Mutating a minibinder against a bacterial Tat pathway signal sequence domain protein

A tryptophan, set in a helix just before a long run of glycines, is the landmark of this site on a bacterial Tat pathway signal sequence domain protein. The binder is a 93-residue miniprotein with four helices. Every structure and every effect on binding described here is computed, and none is measured.

Target sequence: MTERNDIENPRSEPEAPVAQETAPVSESRAESRRKMLIRGLGAAPVLMTLGSRSAMATWGGGGGGGGGGGGGTGGGGCTVSGMHSVNPSLTTTCMGYSSGKWKNSYSGIWPSPYEHDKKFKYVYTGIGPAIEADARNKGVIQSWEYLTMWDVICGSTVLAGYSPGFLANMCTAVLNAQYLINITGGPAAYGYTPSEIISMVESGMISSADLDALNNRSH

Starting binder: SLRMSKVEDAFLDFLDAVLAGDQKKILKKYDELEAILKSLTPEELHRFLYQIKVFRQGNTPEQRTYPENAPAYIELVMEAVEDAIDEKLEELN

This is the structural model for those sequences.
């Protein structure tokens, strides 16, 4: 049958498409994800004889990834050096959550000793006192208060010459470093220990852009 | 832990269904995996997420036996699994 021209379709289509398009039902994130899988996996699936549990051996043997290179004791491709590598596949195992995640979704899981009320100057002992002093001068905290980790990550004020974004990332980096050590068993997933991040920030050896990049590797 | 073994097995079952092209099993195994994710603690979820990222990076002997077009489907699987884990972590804040 030769094509009868799709032109005929326009005059014969009643209101049904309009009803289908007028009020999309709100979808949960899970429903959206499920629909994406239906669309993407439904076309021309690969047919293989898979009875192998060799991926179980990979899972059971895990921990081979991560680490190596750069200046951090966490090692591997997740350091600043690794991020600047021309081979981005070396950083695909790297993790690091944004300040937004730590302020919102992850606000209840901040790792010890970096609680919300931890005094910022006890974490950044070199630059923290000047930052706290400027916070007082600018009215961010009262004269009898201490600047906390929560105050800094949520702050919107330039303090001691540091932008609010860089300040937030100072907190975020320490949270990522400690949390990812706790859950993965070492510093490889983030690339640095908390003390290494603190040292790099206080010595000026890490740029604001690089610190932000470390903290935006996980969605 | 027993829950980590269950989620690992559920993931492998899902991946097996995808690679076999078994359309009926794909959604069933995905739903089973997501149900198990709901039972995980934040620590278990982060551990599983790390395992997924390591799997995505590796070129294992199993992956070398895959057909030429399999990597695109595997990436879809990994994107979906990571998104599911991230959603559950966000729910646990």
């Amino acid at each position: 049958m030769t094509e009868r021209n799709d032109i005929e379709n326009p005059r014969s289509e009643p209101e049904a498409p309009v009803a289908q398009e007028t009020a999309p039902v709100s979808e949960s994130r899970a429903e959206s994800r499920r629909k994406m899988l239906i669309r993407g996996l439904g076309a021309a699936p690969v047919l293989m004889t898979l009875g192998s549990r060799s991926a179980m051996a990979t899972w059971g043997g895990g921990g081979g990834g991560g680490g190596g290179g750069g200046g951090g004791t966490g090692g591997g491709g997740c350091t600043v050096s690794g991020m600047h590598s021309v081979n981005p596949s070396l950083t695909t195992t790297c993790m690091g959550y944004s300040s937004g995640k730590w302020k919102n979704s992850y606000s209840g899981i901040w790792p010890s000793p970096y609680e919300h009320d931890k005094k910022f100057k006890y974490v950044y002992t070199g630059i923290g006192p000047a930052i706290e002093a400027d916070a007082r001068n600018k009215g961010v905290i009262q004269s009898w208060e201490y600047l906390t980790m929560w105050d800094v990550i949520c702050g919107s004020t330039v303090l001691a010459g540091y932008s609010p974004g860089f300040l937030a990332n100072m907190c975020t980096a320490v949270l990522n470093a400690q949390y990812l050590i706790n859950i993965t068993g070492g510093p490889a997933a983030y690339g640095y220990t908390p003390s290494e991040i603190i040292s790099m920030v206080e010595s000026g050896m890490i740029s604001s852009a690089d610190l932000d990049a470390l903290n935006n590797r996980s969605h | 832990s027993l829950r980590m073994s269950k989620v690992e097995d559920a993931f492998l079952d899902f991946l097996d269904a995808v690679l076999a092209g078994d359309q009926k099993k794909i959604l069933k195994k995905y739903d089973e995996l997501e149900a198990i994710l709901k039972s995980l603690t934040p620590e278990e979820l982060h551990r599983f997420l790390y395992q997924i990222k390591v799997f995505r990076q590796g070129n294992t002997p199993e992956q070398r036996t895959y057909p030429e077009n399999a990597p695109a489907y595997i990436e879809l699987v990994m994107e979906a699994v990571e998104d599911a884990i991230d959603e559950k972590l966000e729910e646990l804040n």

At the start, binder helices 1 and 3 surround that tryptophan, target Trp59. Helices 2 and 4 meet the target helix bearing Arg33 and Leu37, and helix 3 also reaches target Tyr97 and Ile183. All mutations are in the binder, and each mutant is compared with the template, the best design so far.

Q: What does p.Ser5Glu/p.Leu27Val do in helices 1 and 2?

A: It is predicted to be harmless, with no gain, so the template stays. Position 5 has no lasting target contact either way. Leu27 rests against target Arg34 and Ile38, while the shorter valine keeps only Ile38 as the binder shifts.

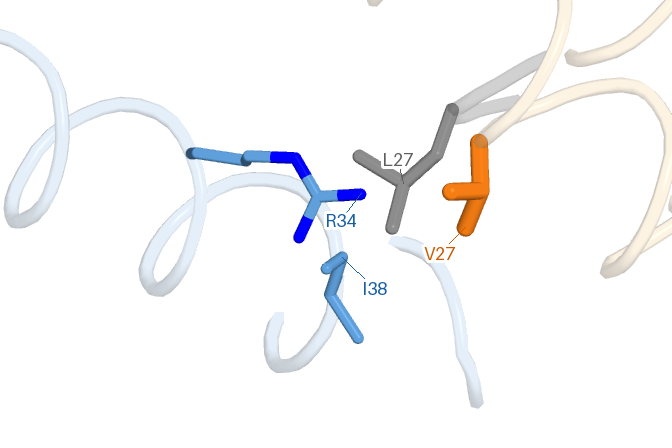
The p.Leu27Val mutation beside target Arg34 and Ile38, with the old side chain gray, the new one orange and target residues blue. Only one of the repeated predictions is pictured each time, with dashes for its possible hydrogen bonds; the description keeps to bonds found in a majority of the models.

Q: How does p.His46Arg/p.Arg47Asn/p.Ala84Arg fare in helices 3 and 4?

A: Computed binding goes down, and the mutant is set aside. In the template, His46 hydrogen-bonds to target Tyr97, Arg47 bonds to the backbone of target Ile183, and Ala84 touches target Arg33. Arginine could crowd the first site or repel Arg33, but the mutant has no reliable pose to check.

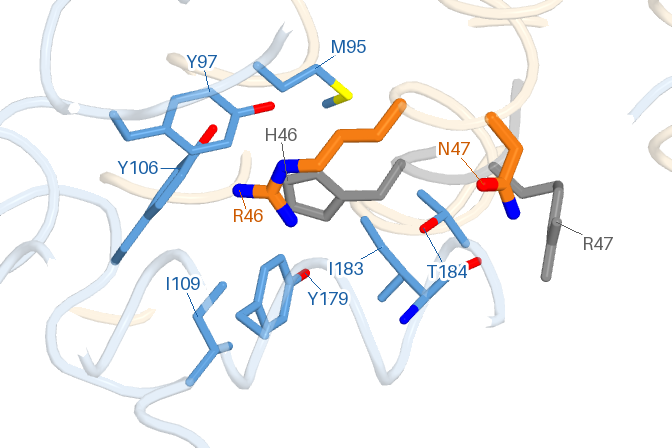
The p.His46Arg/p.Arg47Asn mutations laid onto the template's pose, near target Tyr97, Tyr106, Tyr179 and Ile183.

Q: What follows from p.Tyr50Asn/p.Ala80Arg, in the same helices?

A: This mutant is less likely to bind, by the model, and its placement is uncertain. Tyr50 normally covers target Met95, Thr184 and Ala189, and Ala80 sits against target Arg33 and Leu37. Losing the ring or adding a bulky positive charge could each be responsible.

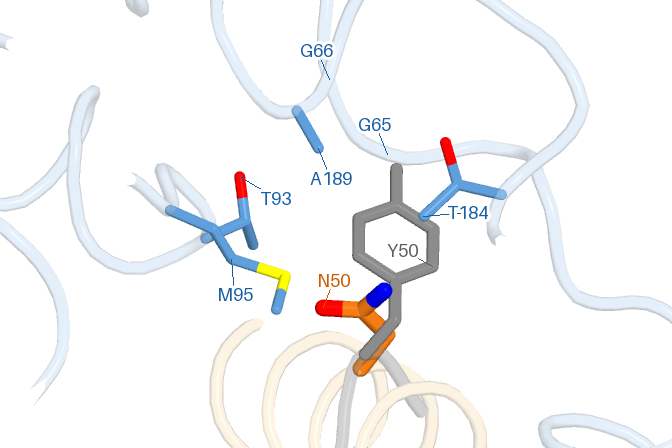
The p.Tyr50Asn mutation overlaid on the template's pose, near target Met95, Thr184 and Ala189.

Q: What about p.Tyr50Phe/p.Lys53Asp/p.Tyr73Met, also in helices 3 and 4?

A: The modelled interface deteriorates, leaving no dependable pose. Phenylalanine keeps the ring at 50, but aspartate lacks the long chain that Lys53 lays on target Thr93 and Met95. Methionine removes the Tyr73 ring from target Leu41 and Ala44. These effects cannot be separated.

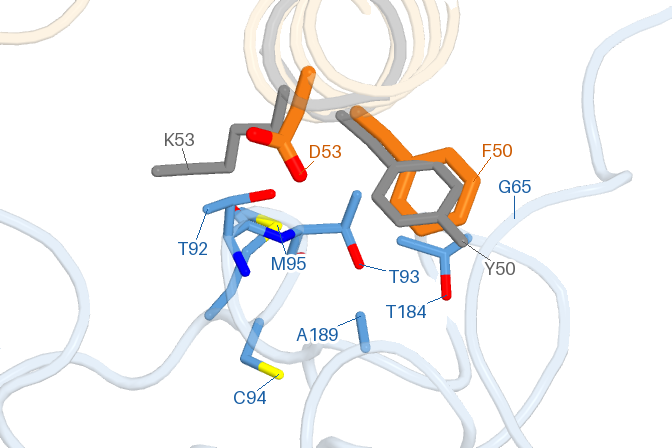
The p.Tyr50Phe/p.Lys53Asp mutations superimposed on the template's pose, near target Thr93, Met95 and Thr184.

Q: What happens with p.Asp16Asn/p.Glu43Gln/p.Asn59Asp, in helix 1, helix 3 and a loop?

A: Computed binding goes up, and this becomes the template. Asp16 forms a salt bridge with target Arg53, whereas Asn16 touches target Leu50 and hydrogen-bonds to the backbone of target Ala55. Gln43 stays on target Ile183, a greasy neighbour that may prefer an uncharged partner. Position 59 remains without a stable contact. The credit belongs to the set.

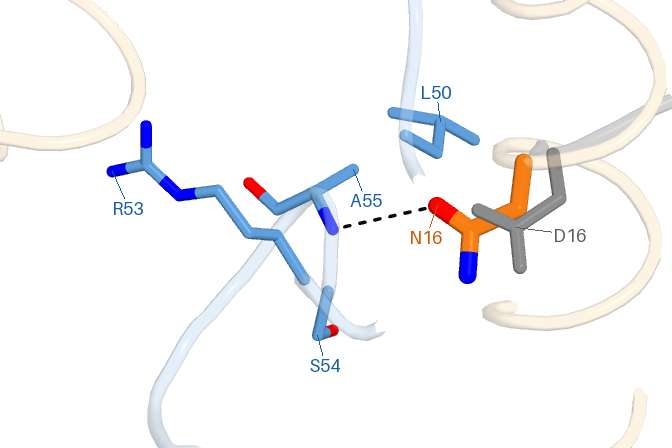
The p.Asp16Asn mutation with target Leu50, Arg53 and Ala55.

Q: How does the new template take p.Leu19Phe/p.Glu62Arg, in helix 1 and a loop?

A: The pair is predicted to be harmful and is dropped. Leu19 lies against target Leu47 and Met48, bonding backbone to backbone, and Glu62 touches target Ala55 and Ala57. A rigid ring or a reversed charge might disturb this region, but the mutant's pose is too uncertain to say.

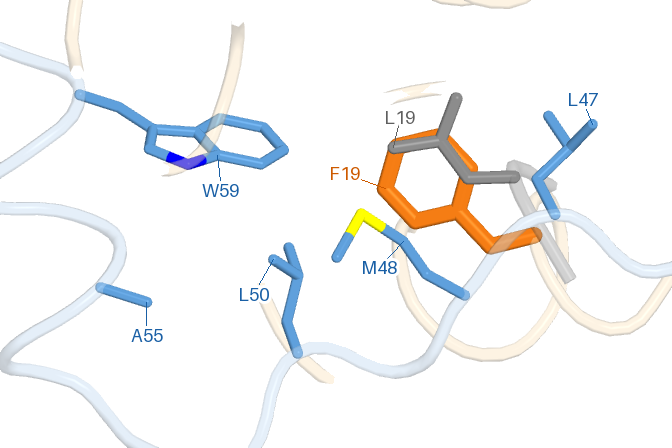
The p.Leu19Phe mutation near target Leu47, Met48 and Leu50.

Q: What comes of p.Leu15Thr/p.Leu27Val in helices 1 and 2?

A: The modelled interface improves greatly, and both mutations carry forward. Leu15 touches target Ala55, while Thr15 only grazes target Leu50. Val27 trades target Arg34 for Leu37 and keeps Ile38, giving it nonpolar partners. The binder resettles, with Gln23 and Arg56 bonding to the backbone of target Leu37 and Thr92, respectively. Val27 brings no predicted gain alongside Glu5, so Thr15 or the combination may matter, though neither mutation is tested alone.

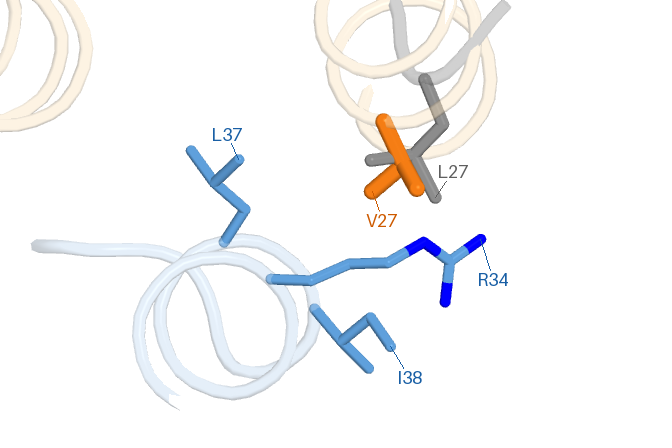
The p.Leu27Val mutation with target Arg34, Leu37 and Ile38.

Q: What does p.Glu8Pro do within helix 1?

A: Computed binding goes down, so glutamate stays. Glu8 pairs with target Arg53 and touches target Met56, while proline meets target Trp59 instead. The binder moves, and its Glu79 loses a salt bridge to target Arg29. Proline cannot donate a backbone hydrogen bond, so it may distort the helix.

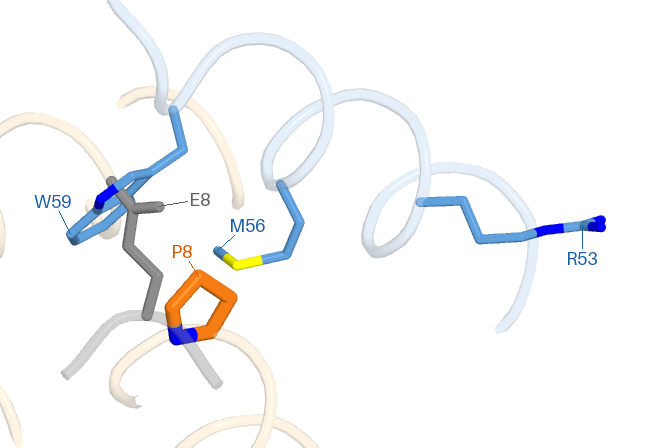
The p.Glu8Pro mutation with target Arg53, Met56 and Trp59.

Q: What is the effect of p.His46Asp in helix 3?

A: By the model, the mutant is more likely to bind, and it becomes the template. His46 by now hydrogen-bonds to target Tyr97, Tyr106 and Tyr179. Asp46 keeps these bonds, still touches target Ile183 and adds contact with target Met95. A compact carboxylate probably accepts hydrogen bonds from tyrosine hydroxyls better than histidine does. With no other mutation present, the gain belongs to this position.

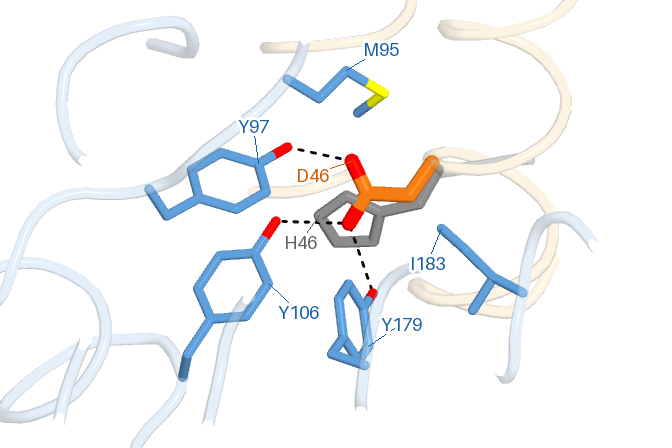
The p.His46Asp mutation among target Met95, Tyr97, Tyr106, Tyr179 and Ile183.

Q: How does p.Ser5Lys/p.Ala80Asp fare in helices 1 and 4?

A: Computed binding goes down sharply, and no trustworthy pose emerges. Ser5 has no regular target partner, while Ala80 lies against target Arg33. Aspartate might seem a natural match for arginine, yet both charges tried at 80 appear in mutants that fare worse. The spot may need a small side chain, although neither mutant isolates it.

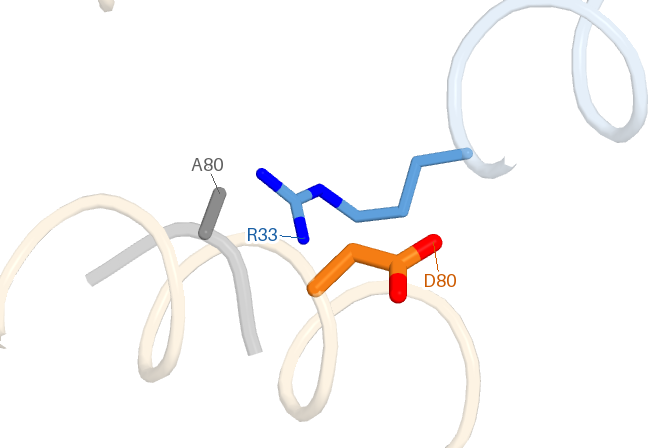
The p.Ala80Asp mutation laid onto the template's pose beside target Arg33.

Q: What happens with p.Glu8Gln/p.Asn16Asp in helix 1?

A: Computed binding is about unchanged, and the template stands. Glu8 and Asn16 have no persistent target contacts in this template, and Gln8 gains none. As the pose shifts, binder Asp16 and Asp13 form salt bridges with target Arg53, to no net benefit. Tolerance of glutamine also hints that the earlier trouble at position 8 comes from proline itself.

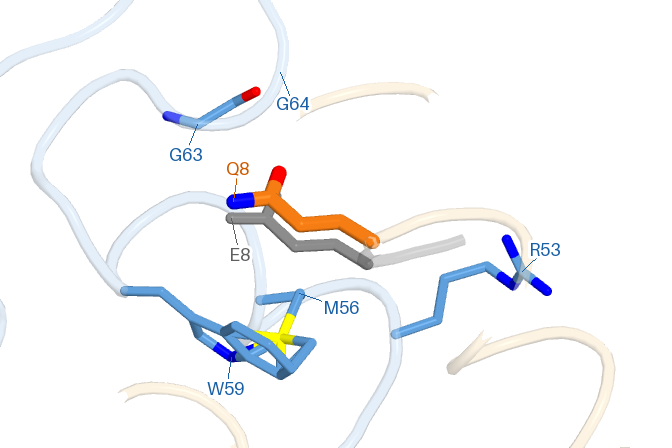
The p.Glu8Gln mutation near target Arg53, Met56 and Trp59.

Q: What does p.Phe14Trp do in the same helix?

A: It is predicted to be harmless but no help, and is not kept. Phe14 leans on target Leu37, which tryptophan only brushes, and binder Ile85 loses target Tyr106. Neither contact seems essential by itself.

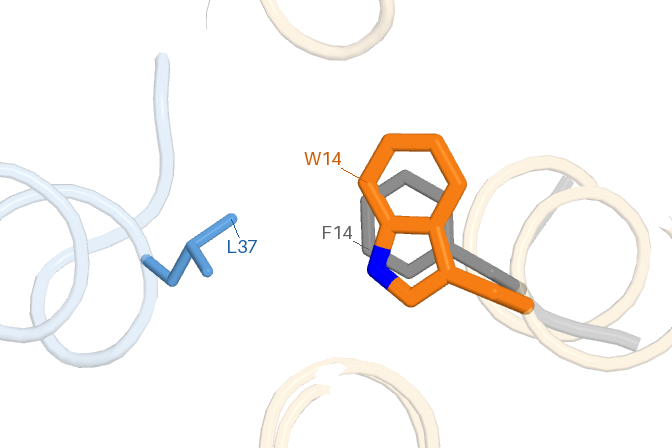
The p.Phe14Trp mutation beside target Leu37.

Q: What about p.Arg47Gln/p.Val54Thr/p.Arg64Lys, in helix 3 and the following loop?

A: The modelled interface deteriorates badly. Position 47 still skims target Ile183, position 54 still meets target Thr93, and position 64 loses a faint contact with target Leu50. These small differences hardly explain the drop. However, the binder shifts, and its Leu76, Ile85 and Leu89 leave target Leu41, Tyr106 and Ile109, respectively.

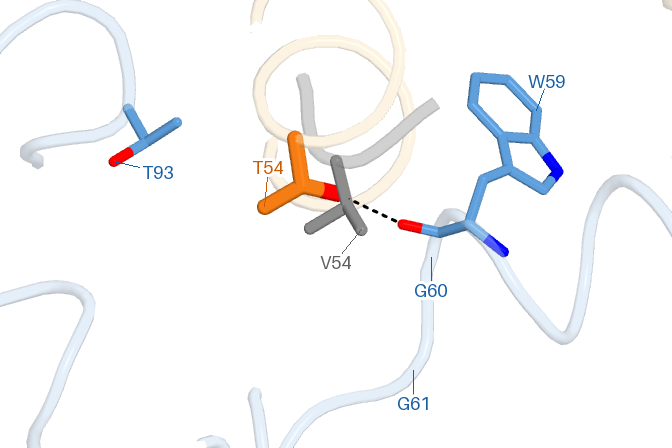
The p.Val54Thr mutation near target Trp59 and Thr93.

Q: How does p.Gln23Lys fare in helix 2?

A: The modelled interface holds about level, so the template keeps glutamine. Its hydrogen bond to the backbone of target Leu37 gives way to glancing lysine contacts with target Ile38, Arg39 and Gly40. That bond appears dispensable.

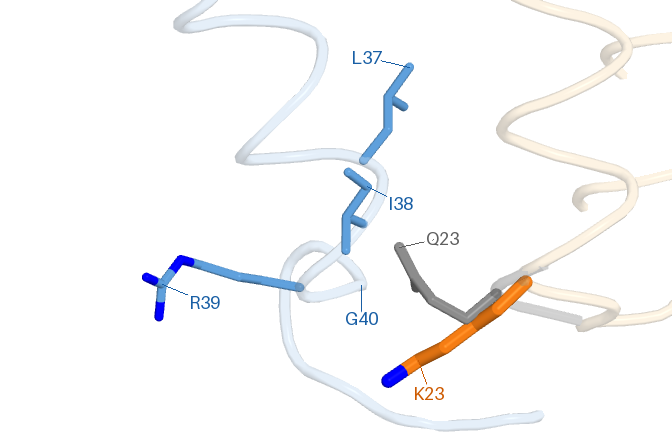
The p.Gln23Lys mutation with target Leu37, Ile38, Arg39 and Gly40.

Q: What follows from p.Ser5Ala/p.Leu19Phe/p.Ala72Arg in helices 1 and 4?

A: The mutant is far less likely to bind, by the model. Ala5 newly grazes target Arg53. Phe19 exchanges leucine's contact with target Thr49 for Val46, Met48 and Leu50, with a backbone bond to Val46. Arg72 bonds to the backbone of target Gly40, where alanine only skims Leu41. Yet the binder moves, and its Glu82, Ile85 and Leu89 lose target His219, Tyr106 and Ser105. Local gains may come at the expense of the overall fit.

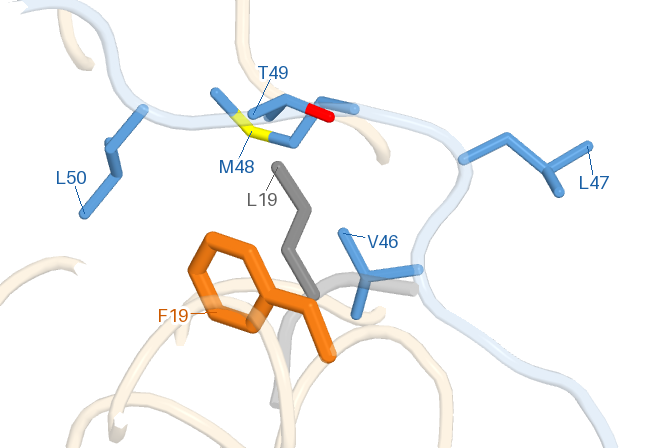
The p.Leu19Phe mutation along target Val46, Met48, Thr49 and Leu50.

Q: What is the effect of p.Phe14Met in helix 1?

A: It is predicted to be very harmful. Methionine loses phenylalanine's contact with target Leu37, the pose shifts, and binder Glu82, Ile85 and Leu89 again lose their partners. Since tryptophan is tolerated while scarcely reaching Leu37, that contact is an unlikely explanation. An aromatic ring here may instead brace the binder's own helices.

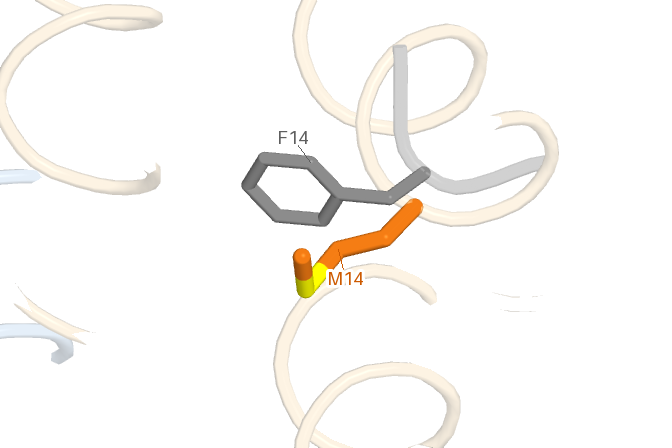
The p.Phe14Met mutation, with the old binder laid onto the new pose and no target residue close enough to draw.

Q: What does p.Val54Glu/p.Pro67Lys/p.Ala72Lys do across helix 3, a loop and helix 4?

A: Computed binding goes down, and the template is retained. Val54 sits against target Thr93, whereas glutamate only brushes Thr93 and Gly62. Lys67 loses proline's light contact with target Ala44 and Val46, while Lys72 meets target Leu41 more firmly than alanine does. Both polar replacements at 54 occur in poorer mutants with shifted poses, suggesting a nonpolar preference without isolating it.

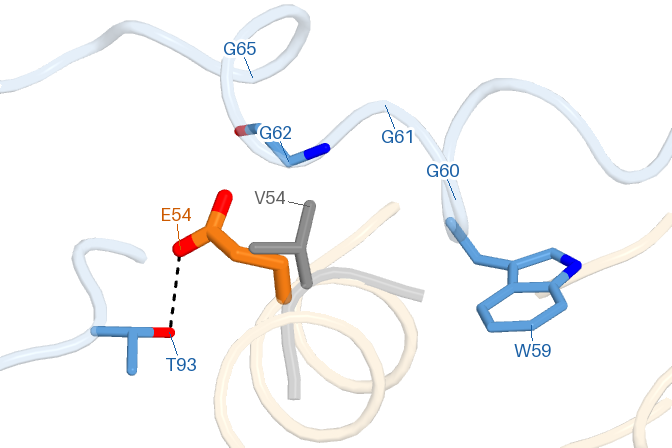
The p.Val54Glu mutation near target Gly62 and Thr93.

The best design overall is p.Leu15Thr/p.Asp16Asn/p.Leu27Val/p.Glu43Gln/p.His46Asp/p.Asn59Asp. Its interface is confidently modelled, and its predicted binding is far above that of the start.

Final binder: SLRMSKVEDAFLDFTNAVLAGDQKKIVKKYDELEAILKSLTPQELDRFLYQIKVFRQGDTPEQRTYPENAPAYIELVMEAVEDAIDEKLEELN

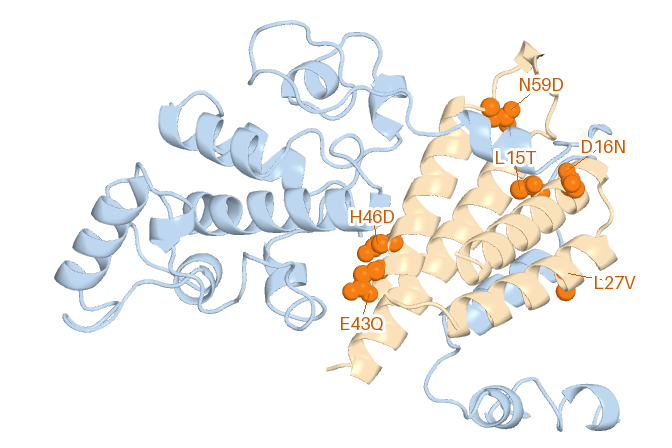
The final complex, with the target pale blue, the binder pale orange and side chains that differ from the start shown as orange spheres.

What, then, does this target want? The predictions favor a compact hydrogen-bond acceptor, aspartate, at binder position 46, facing target Tyr97, Tyr106 and Tyr179, and an aromatic ring at 14. These preferences rest on single mutations. The pairing of Thr15 with Val27 is favored as a unit, as is Asn16 with Gln43 and Asp59.

The remaining interface is supported less directly. Binder Tyr50, Lys53 and Val54 lay rings or hydrocarbon chains over the patch around target Thr93 and Met95, and binder Phe55 meets target Trp59. Binder Val27, Tyr30, Tyr73 and Leu76 gather around target Leu37. Acidic Asp31, Glu79, Asp83 and Asp86 pair with the basic patch of target Arg29, Arg33 and Arg34 and with target Lys101, while nonpolar Ile85 and Leu89 rest on target Tyr106.

The predictions disfavor proline at binder position 8 and methionine at 14. With less certainty, since other mutations accompany them, they also disfavor phenylalanine at 19, arginine at 46, polar residues at 54 and charges at 80. Above all, they favor preserving the fit along helix 4 over adding a local salt bridge or hydrogen bond.